Editing a nanobody against a SUI1 domain-containing protein

The target is a SUI1 domain-containing protein from Sapindales: MVDLDVQIPSAFDPFSETKDSAPGAKGYVHLRVQQRNGKKCVTTVQGLREDFSYQKILKDLKKEFCCNGNVVQDKVMGKVLQLQGDQRMNVLNFLVKGKIVDKEQIKIHGF

The starting nanobody, numbered sequentially like the target, is: EVQLVESGGGVVQPGGSLRLSCVASRITFDDYDGAWYRQTPGNQRDWLATIYRYLPPEYADSVKGRFTVSRDNAKNTVYLQMNSLRPEDTALYYCRDLDTGYWGQGTLVTVSS

Predicted structure:
């Protein structure tokens, strides 16, 4: 008698109505703000999956927020998006509305 | 509200290739997360591949290495390149807009030996 008692259908669908997890939502994404000089600050976005297209995300963020930004590579934190100004809430809304990261996976940090 | 129109289906011999197109009725450069599915009579639609705005594409094991998704945002079009086609690839193929959940009408692919 064959021990395999259930035929596994090949009909896996990561986007079926019974699947709720976003495919790219693993670990936490951290939104931080750092003061640079005087009244200026920088928002950092850390923890996005390494296989995301960071340059395309940055392009869209800069367009949406009308701000400057950069992708930096950090030995400890990996790739980090940097945006001019305090963009923490704008980035949160962008990531959640676009279904890029689940809201529960986003941590917002203060100064 | 998005409408999707698939095209490129047809009859092809085993081992052959086809490229399916999915044109979205969107006004802008619409990056959207799109997916391809197929359906044979009496069965549920099977997921085949997903093309993401910001992630590498994903494929079902059954088509990995043979099918490739791509897009041309200037044409609001997502493509499914199907190579090394087999008789079991015969199905009605659908594209889906994952942002809205809307489906296209389907395009028939027949792989006959």
């Amino acid at each position: 008698m064959v021990d395999l008692d259930v035929q596994i259908p090949s009909a896996f669908d990561p986007f079926s109505e019974t699947k709720d997890s976003a495919p790219g939502a693993k670990g936490y994404v951290h939104l931080r703000v750092q003061q640079r000089n005087g009244k200026k600050c920088v928002t950092t976005v850390q923890g996005l999956r390494e296989d995301f297209s960071y340059q395309k995300i940055l392009k869209d963020l800069k367009k949406e927020f009308c701000c400057n930004g950069n992708v930096v590579q950090d030995k400890v934190m990996g790739k980090v998006l940097q945006l001019q100004g305090d963009q923490r809430m704008n980035v949160l809304n962008f990531l959640v509305k676009g279904k890029i990261v689940d809201k529960e996976q986003i941590k917002i940090h203060g100064f | 509200e998005v409408q999707l129109v698939e095209s490129g289906g047809g009859v092809v011999q085993p081992g052959g290739s086809l490229r399916l197109s999915c044109v979205a009725s969107r006004i802008t450069f619409d990056d959207y997360d799109g997916a391809w599915y197929r359906q044979t009579p009496g069965n549920q639609r099977d997921w085949l591949a997903t093309i993401y705005r910001y992630l590498p594409p994903e494929y079902a094991d059954s088509v990995k290495g043979r099918f490739t998704v791509s897009r041309d945002n200037a044409k609001n079009t997502v493509y499914l390149q199907m190579n090394s086609l087999r008789p079991e690839d015969t199905a009605l193929y659908y594209c889906r807009d994952l942002d809205t959940g809307y489906w296209g009408q389907g395009t028939l692919v027949t792989v006959s030996s």

All structures and outcomes here are a structural model's predictions, plausible but untested by experiment.

Q: What does the edit L55W do in the binder's CDR2 loop?

A: Predicted binding is reduced. Leu55 rests against the target's Arg49, Asp51 and Phe52, whereas the tryptophan design cannot be placed reliably. The larger ring may be hard to accommodate in the starting design.

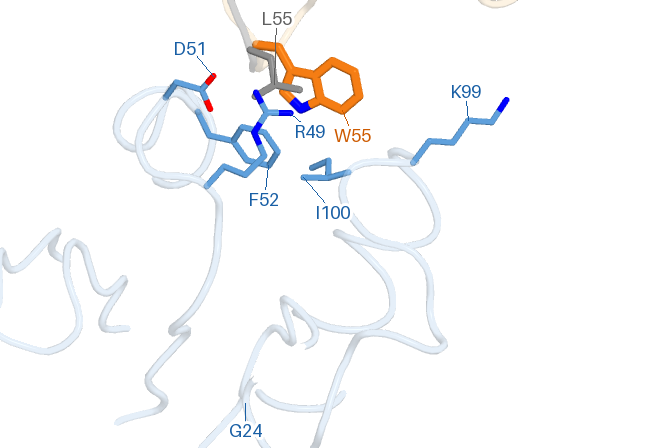
L55W near target Arg49, Asp51 and Phe52, with the old side chain gray, the new one orange and target residues blue. Each close-up shows one of several predicted models, with close polar atoms joined by dashes; the description keeps to bonds found in a majority of the models.

Q: How does R53K, also in CDR2, fare?

A: Predicted binding is essentially unchanged. Arg53 hydrogen-bonds through its backbone to target Lys56 and also bonds to the backbone of target Gly98. Lysine only grazes target Lys56 and Asp60, the binder shifts, and its Leu55 leaves target Arg49. Those particular bonds seem dispensable, so the starting design remains the running best.

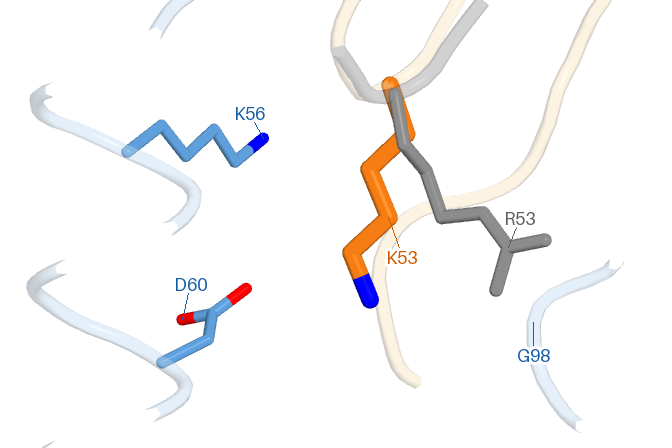
R53K beside target Lys56, Asp60 and Gly98.

Q: What follows from L98M in CDR3?

A: It makes no real difference to predicted binding, and leucine stays. Leu98 only brushes target Lys99, so there may be little to lose, though the methionine design's placement is too uncertain to tell.

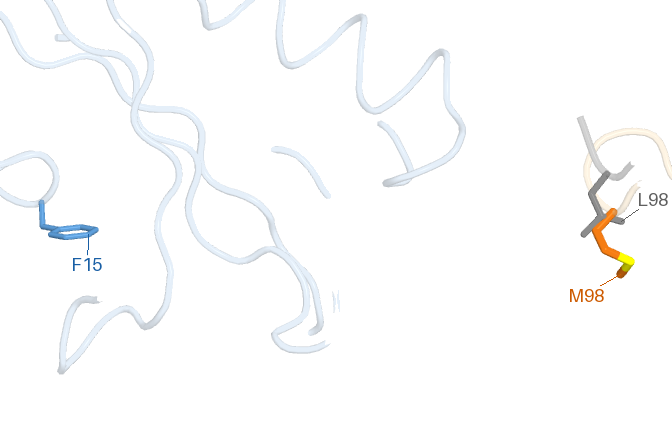
L98M with target Phe15.

Q: What happens when Y52G removes a CDR2 side chain?

A: The edit is predicted to weaken binding. Tyr52 has no consistent contact with the target, so lost contacts do not explain this. The glycine design has no dependable binding position, perhaps because the loop becomes too flexible.

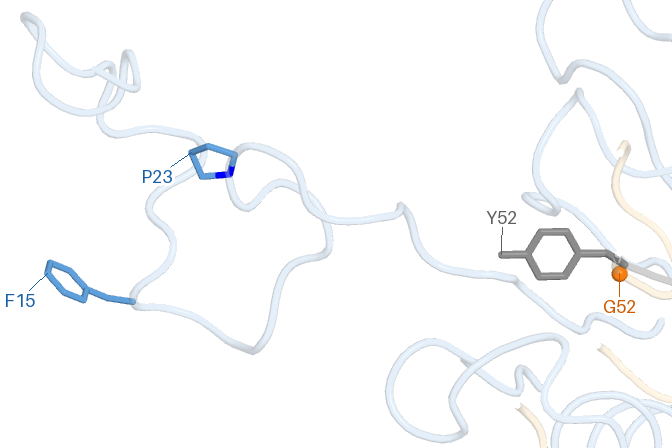
Y52G with target Phe15 and Pro23.

Q: How does Y54L compare with the running best?

A: Predicted binding is reduced. Tyr54 of CDR2 nestles among target Phe52, Lys56, Ile57, Asp60 and Ile100, hydrogen-bonds to Asp60, and pairs backbone to backbone with target Ser53. Leucine is hydrophobic but lacks the flat ring and hydroxyl, which may be why the model cannot settle on a complex.

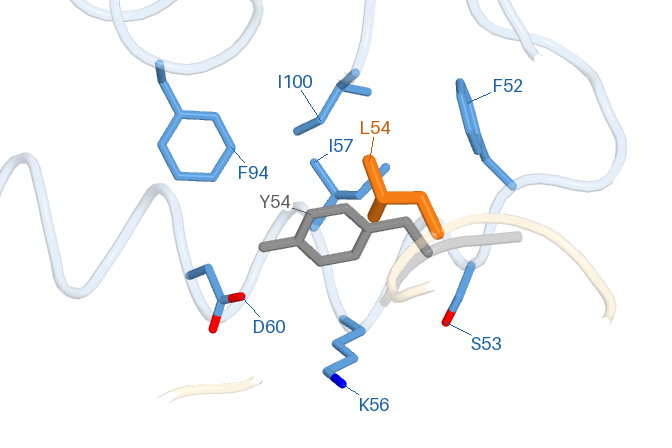
Y54L, overlaid on the earlier design's pose, among target Phe52, Lys56, Ile57, Asp60 and Ile100.

Q: What is the effect of L55G?

A: This design is predicted to bind more weakly, and its placement is uncertain. Glycine has no side chain to lay against target Arg49, Asp51 and Phe52, suggesting that this patch needs some nonpolar bulk.

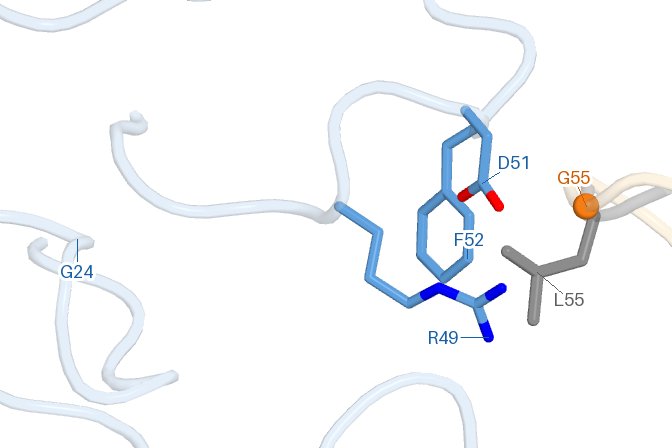
L55G near target Arg49, Asp51 and Phe52.

Q: What does removing a hydroxyl with Y52F do?

A: Predicted binding stays about the same, and tyrosine is kept. Neither residue holds a steady target contact. Given the glycine result, the ring may support the loop's shape while the hydroxyl matters little.

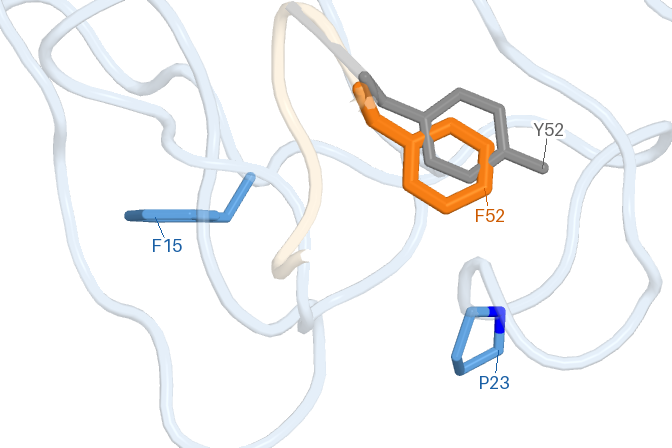
Y52F with target Phe15 and Pro23.

Q: How does the binder respond to R53V?

A: Predicted binding is reduced. Arginine's bonds to target Lys56 and Gly98 give way to an ill-defined complex. Since lysine is tolerated without those bonds, valine may lack the necessary length or positive charge.

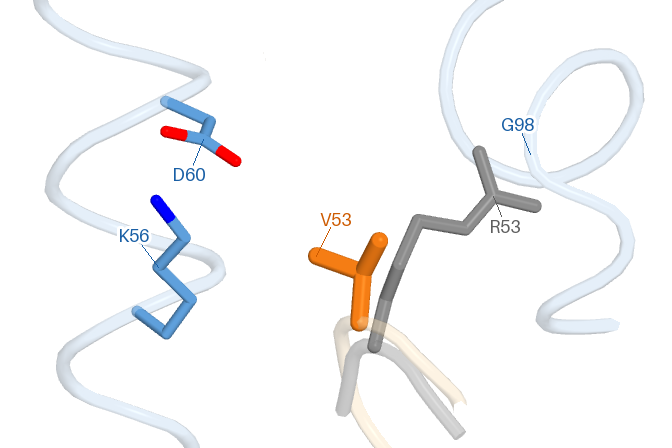
R53V beside target Lys56, Asp60 and Gly98.

Q: What happens with Y54R?

A: The model predicts weaker binding and finds no convincing arrangement. Arginine could in principle pair with target Asp60, but it probably substitutes poorly for tyrosine's ring against target Phe52, Ile57 and Ile100, and it brings positive charge near target Lys56.

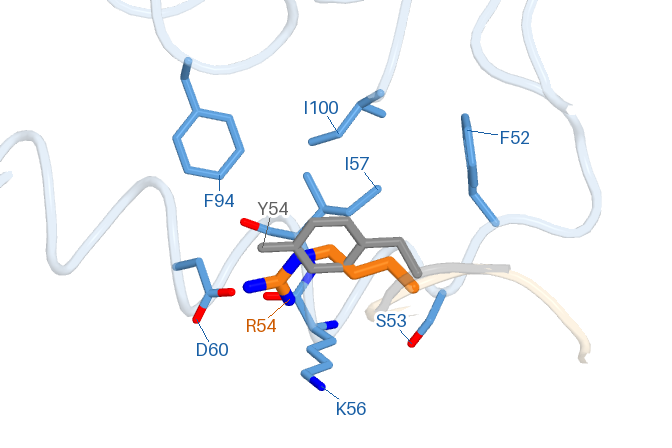
Y54R, overlaid on the earlier design's pose, among target Phe52, Lys56, Ile57, Asp60 and Ile100.

Q: Where does R53N leave the design?

A: Predicted binding is reduced. Asparagine can form hydrogen bonds, yet no reliable counterpart to arginine's bonds with target Lys56 and Gly98 emerges. Like valine, it is short and neutral, which points again to length or charge.

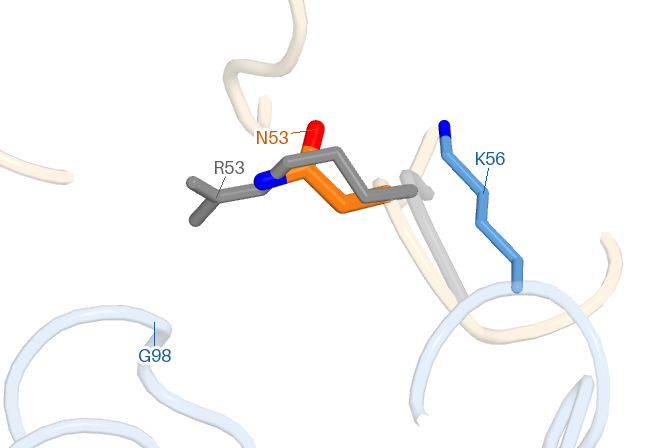
R53N beside target Lys56 and Gly98.

Q: What does L98R do in CDR3?

A: Predicted binding is improved, making this the running best. Where leucine only skims target Lys99, arginine lies against both Lys99 and target Phe15. The binder repositions, its Asp33 and Ala35 also meet Phe15, and its Arg96 forms a salt bridge with target Asp13. Arginine's long chain and flat, charged tip suit aromatic neighbours, although the gain may come from the wider rearrangement.

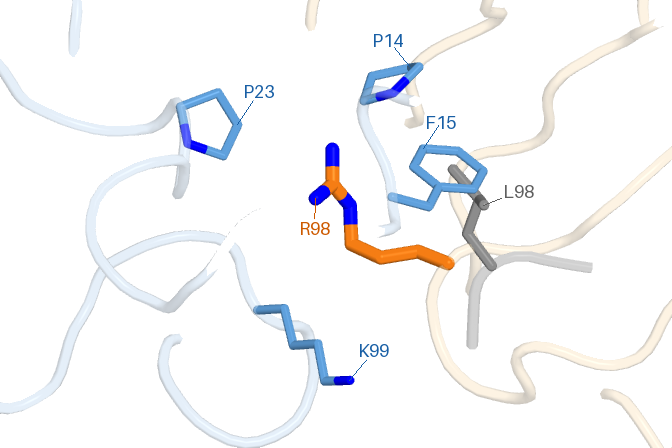
L98R with target Pro14, Phe15, Pro23 and Lys99.

Q: With Arg98 in place, how does R96K at the base of CDR3 fare?

A: It is predicted to strengthen binding and is carried forward. Arg96 pairs with target Asp13 and leans on Phe15, while lysine pairs with target Asp20 instead. The binder moves again: its Trp47 meets target Lys19, and its Asp33, Ala35 and Arg98 all leave Phe15. Contact with Phe15 thus appears optional, though the contacts alone do not show why this arrangement is preferred.

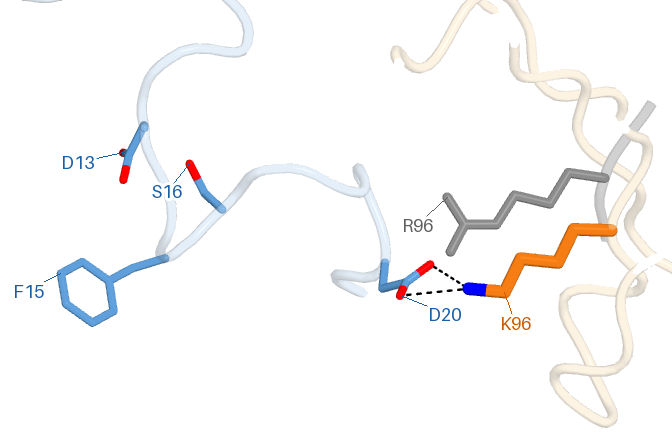
R96K with target Asp13, Phe15 and Asp20.

Q: What is the effect of Y54D on this running best?

A: Predicted binding is sharply reduced, with no trustworthy placement. Tyr54 by now touches target Phe94 as well as its earlier partners. Aspartate probably leaves this largely hydrophobic pocket unfilled while putting negative charge beside target Asp60.

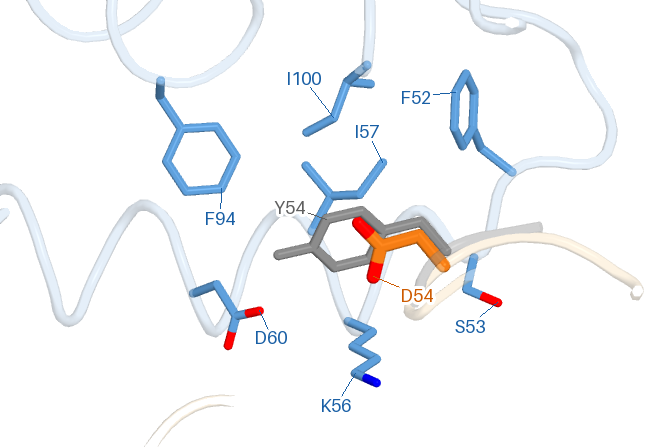
Y54D, overlaid on the earlier design's pose, among target Phe52, Ile57, Asp60, Phe94 and Ile100.

Q: What does D99L change in CDR3?

A: Predicted binding is improved, and the edit joins the running best. The binder's Asp99 scarcely reaches target Lys97 and Gly98, but leucine sits against target Gly98 and Lys99. Binder Arg98 gains a hydrogen bond to the backbone of target Lys99, and binder Pro56 gains contact with target Asp51. A nonpolar side chain plausibly suits the exposed glycine and the hydrocarbon stem of lysine.

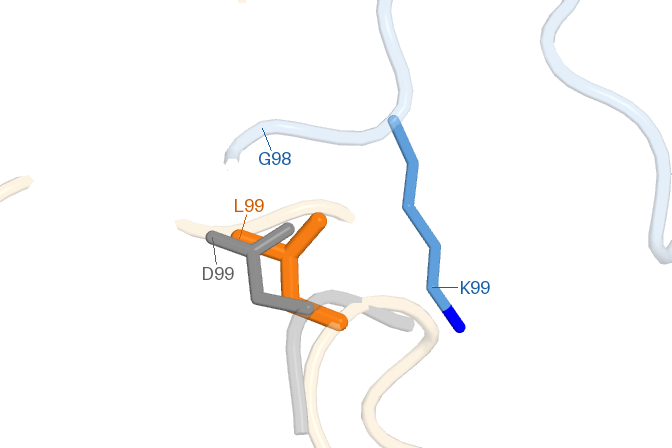
D99L beside target Gly98 and Lys99.

Q: What does L55W do in a binder carrying L98R, R96K and D99L?

A: Here it is predicted to strengthen binding, giving a new running best. Leu55 contacts target Pro23, Arg49, Asp51 and Phe52; tryptophan keeps Pro23 and Phe52 and trades the charged pair for target Ile100. As the binder shifts, it loses three contacts: Tyr52 with target Pro23, Tyr54 with target Phe52, and Lys96's salt bridge with target Asp20. The same edit reduces predicted binding in the starting design, so the intervening edits may together allow a position in which the large ring finds hydrophobic partners.

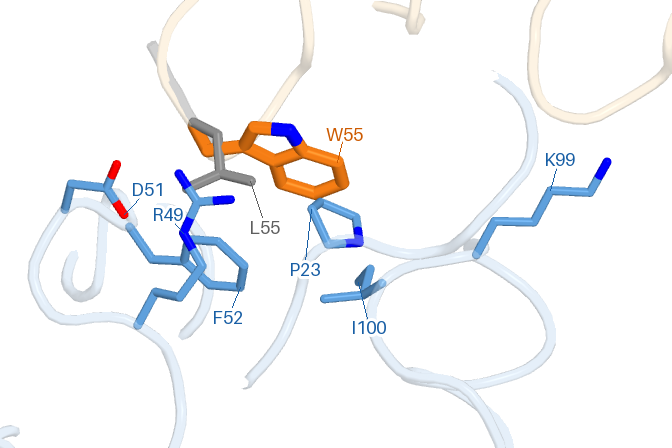
L55W among target Pro23, Arg49, Asp51, Phe52 and Ile100.

Q: How does L99N compare with the running best?

A: Predicted binding is reduced, so leucine stays. Asparagine replaces leucine's packing against target Gly98 with a hydrogen bond to that residue's backbone. The binder shifts, and its Tyr54 regains target Phe52. With leucine outperforming both aspartate and asparagine, nonpolar contact seems more valuable here than a polar bond.

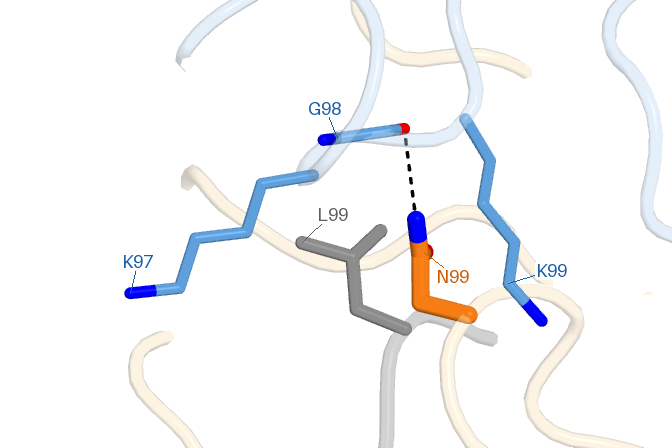
L99N beside target Lys97, Gly98 and Lys99.

The best design overall carries L55W, R96K, L98R and D99L. Its predicted binding is greatly improved over the start, although confidence in the modelled interface is only moderate.

Its sequence is: EVQLVESGGGVVQPGGSLRLSCVASRITFDDYDGAWYRQTPGNQRDWLATIYRYWPPEYADSVKGRFTVSRDNAKNTVYLQMNSLRPEDTALYYCKDRLTGYWGQGTLVTVSS

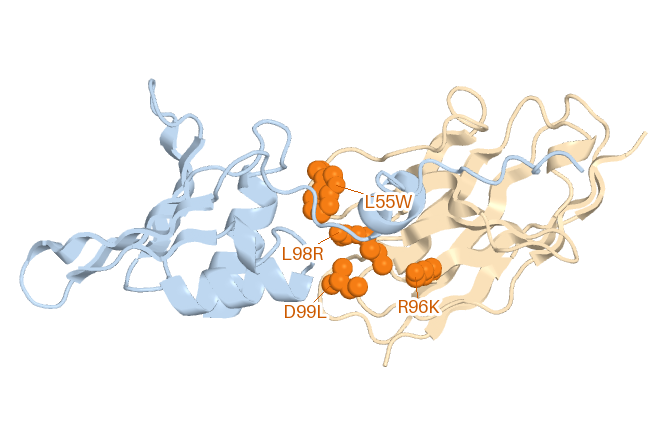
The final complex, with the target pale blue, the binder pale orange and side chains that differ from the start as orange spheres.

For this target, the predictions favor a binder anchored by Tyr54, with its ring among target Lys56, Ile57, Phe94 and Ile100, a hydrogen bond to target Asp60 and a backbone pairing with target Ser53. Binder position 55 needs hydrophobic bulk against target Phe52, with tryptophan preferred only once the other three edits are present. Alongside, binder Pro56 rests on target Asp51, and Asp31 in CDR1 forms a salt bridge with target Lys56.

In the binder's CDR3, the predictions favor arginine at 98, which finally bonds to the backbones of target Ser21 and Lys99, and nonpolar leucine at 99 against target Gly98. They also favor lysine at 96, a ring at 52 and a long, positive side chain at 53, though none holds a steady target contact in the final complex. They disfavor glycine at binder positions 52 or 55, short neutral residues at 53, small polar residues at 99, and every replacement tried for Tyr54, especially aspartate.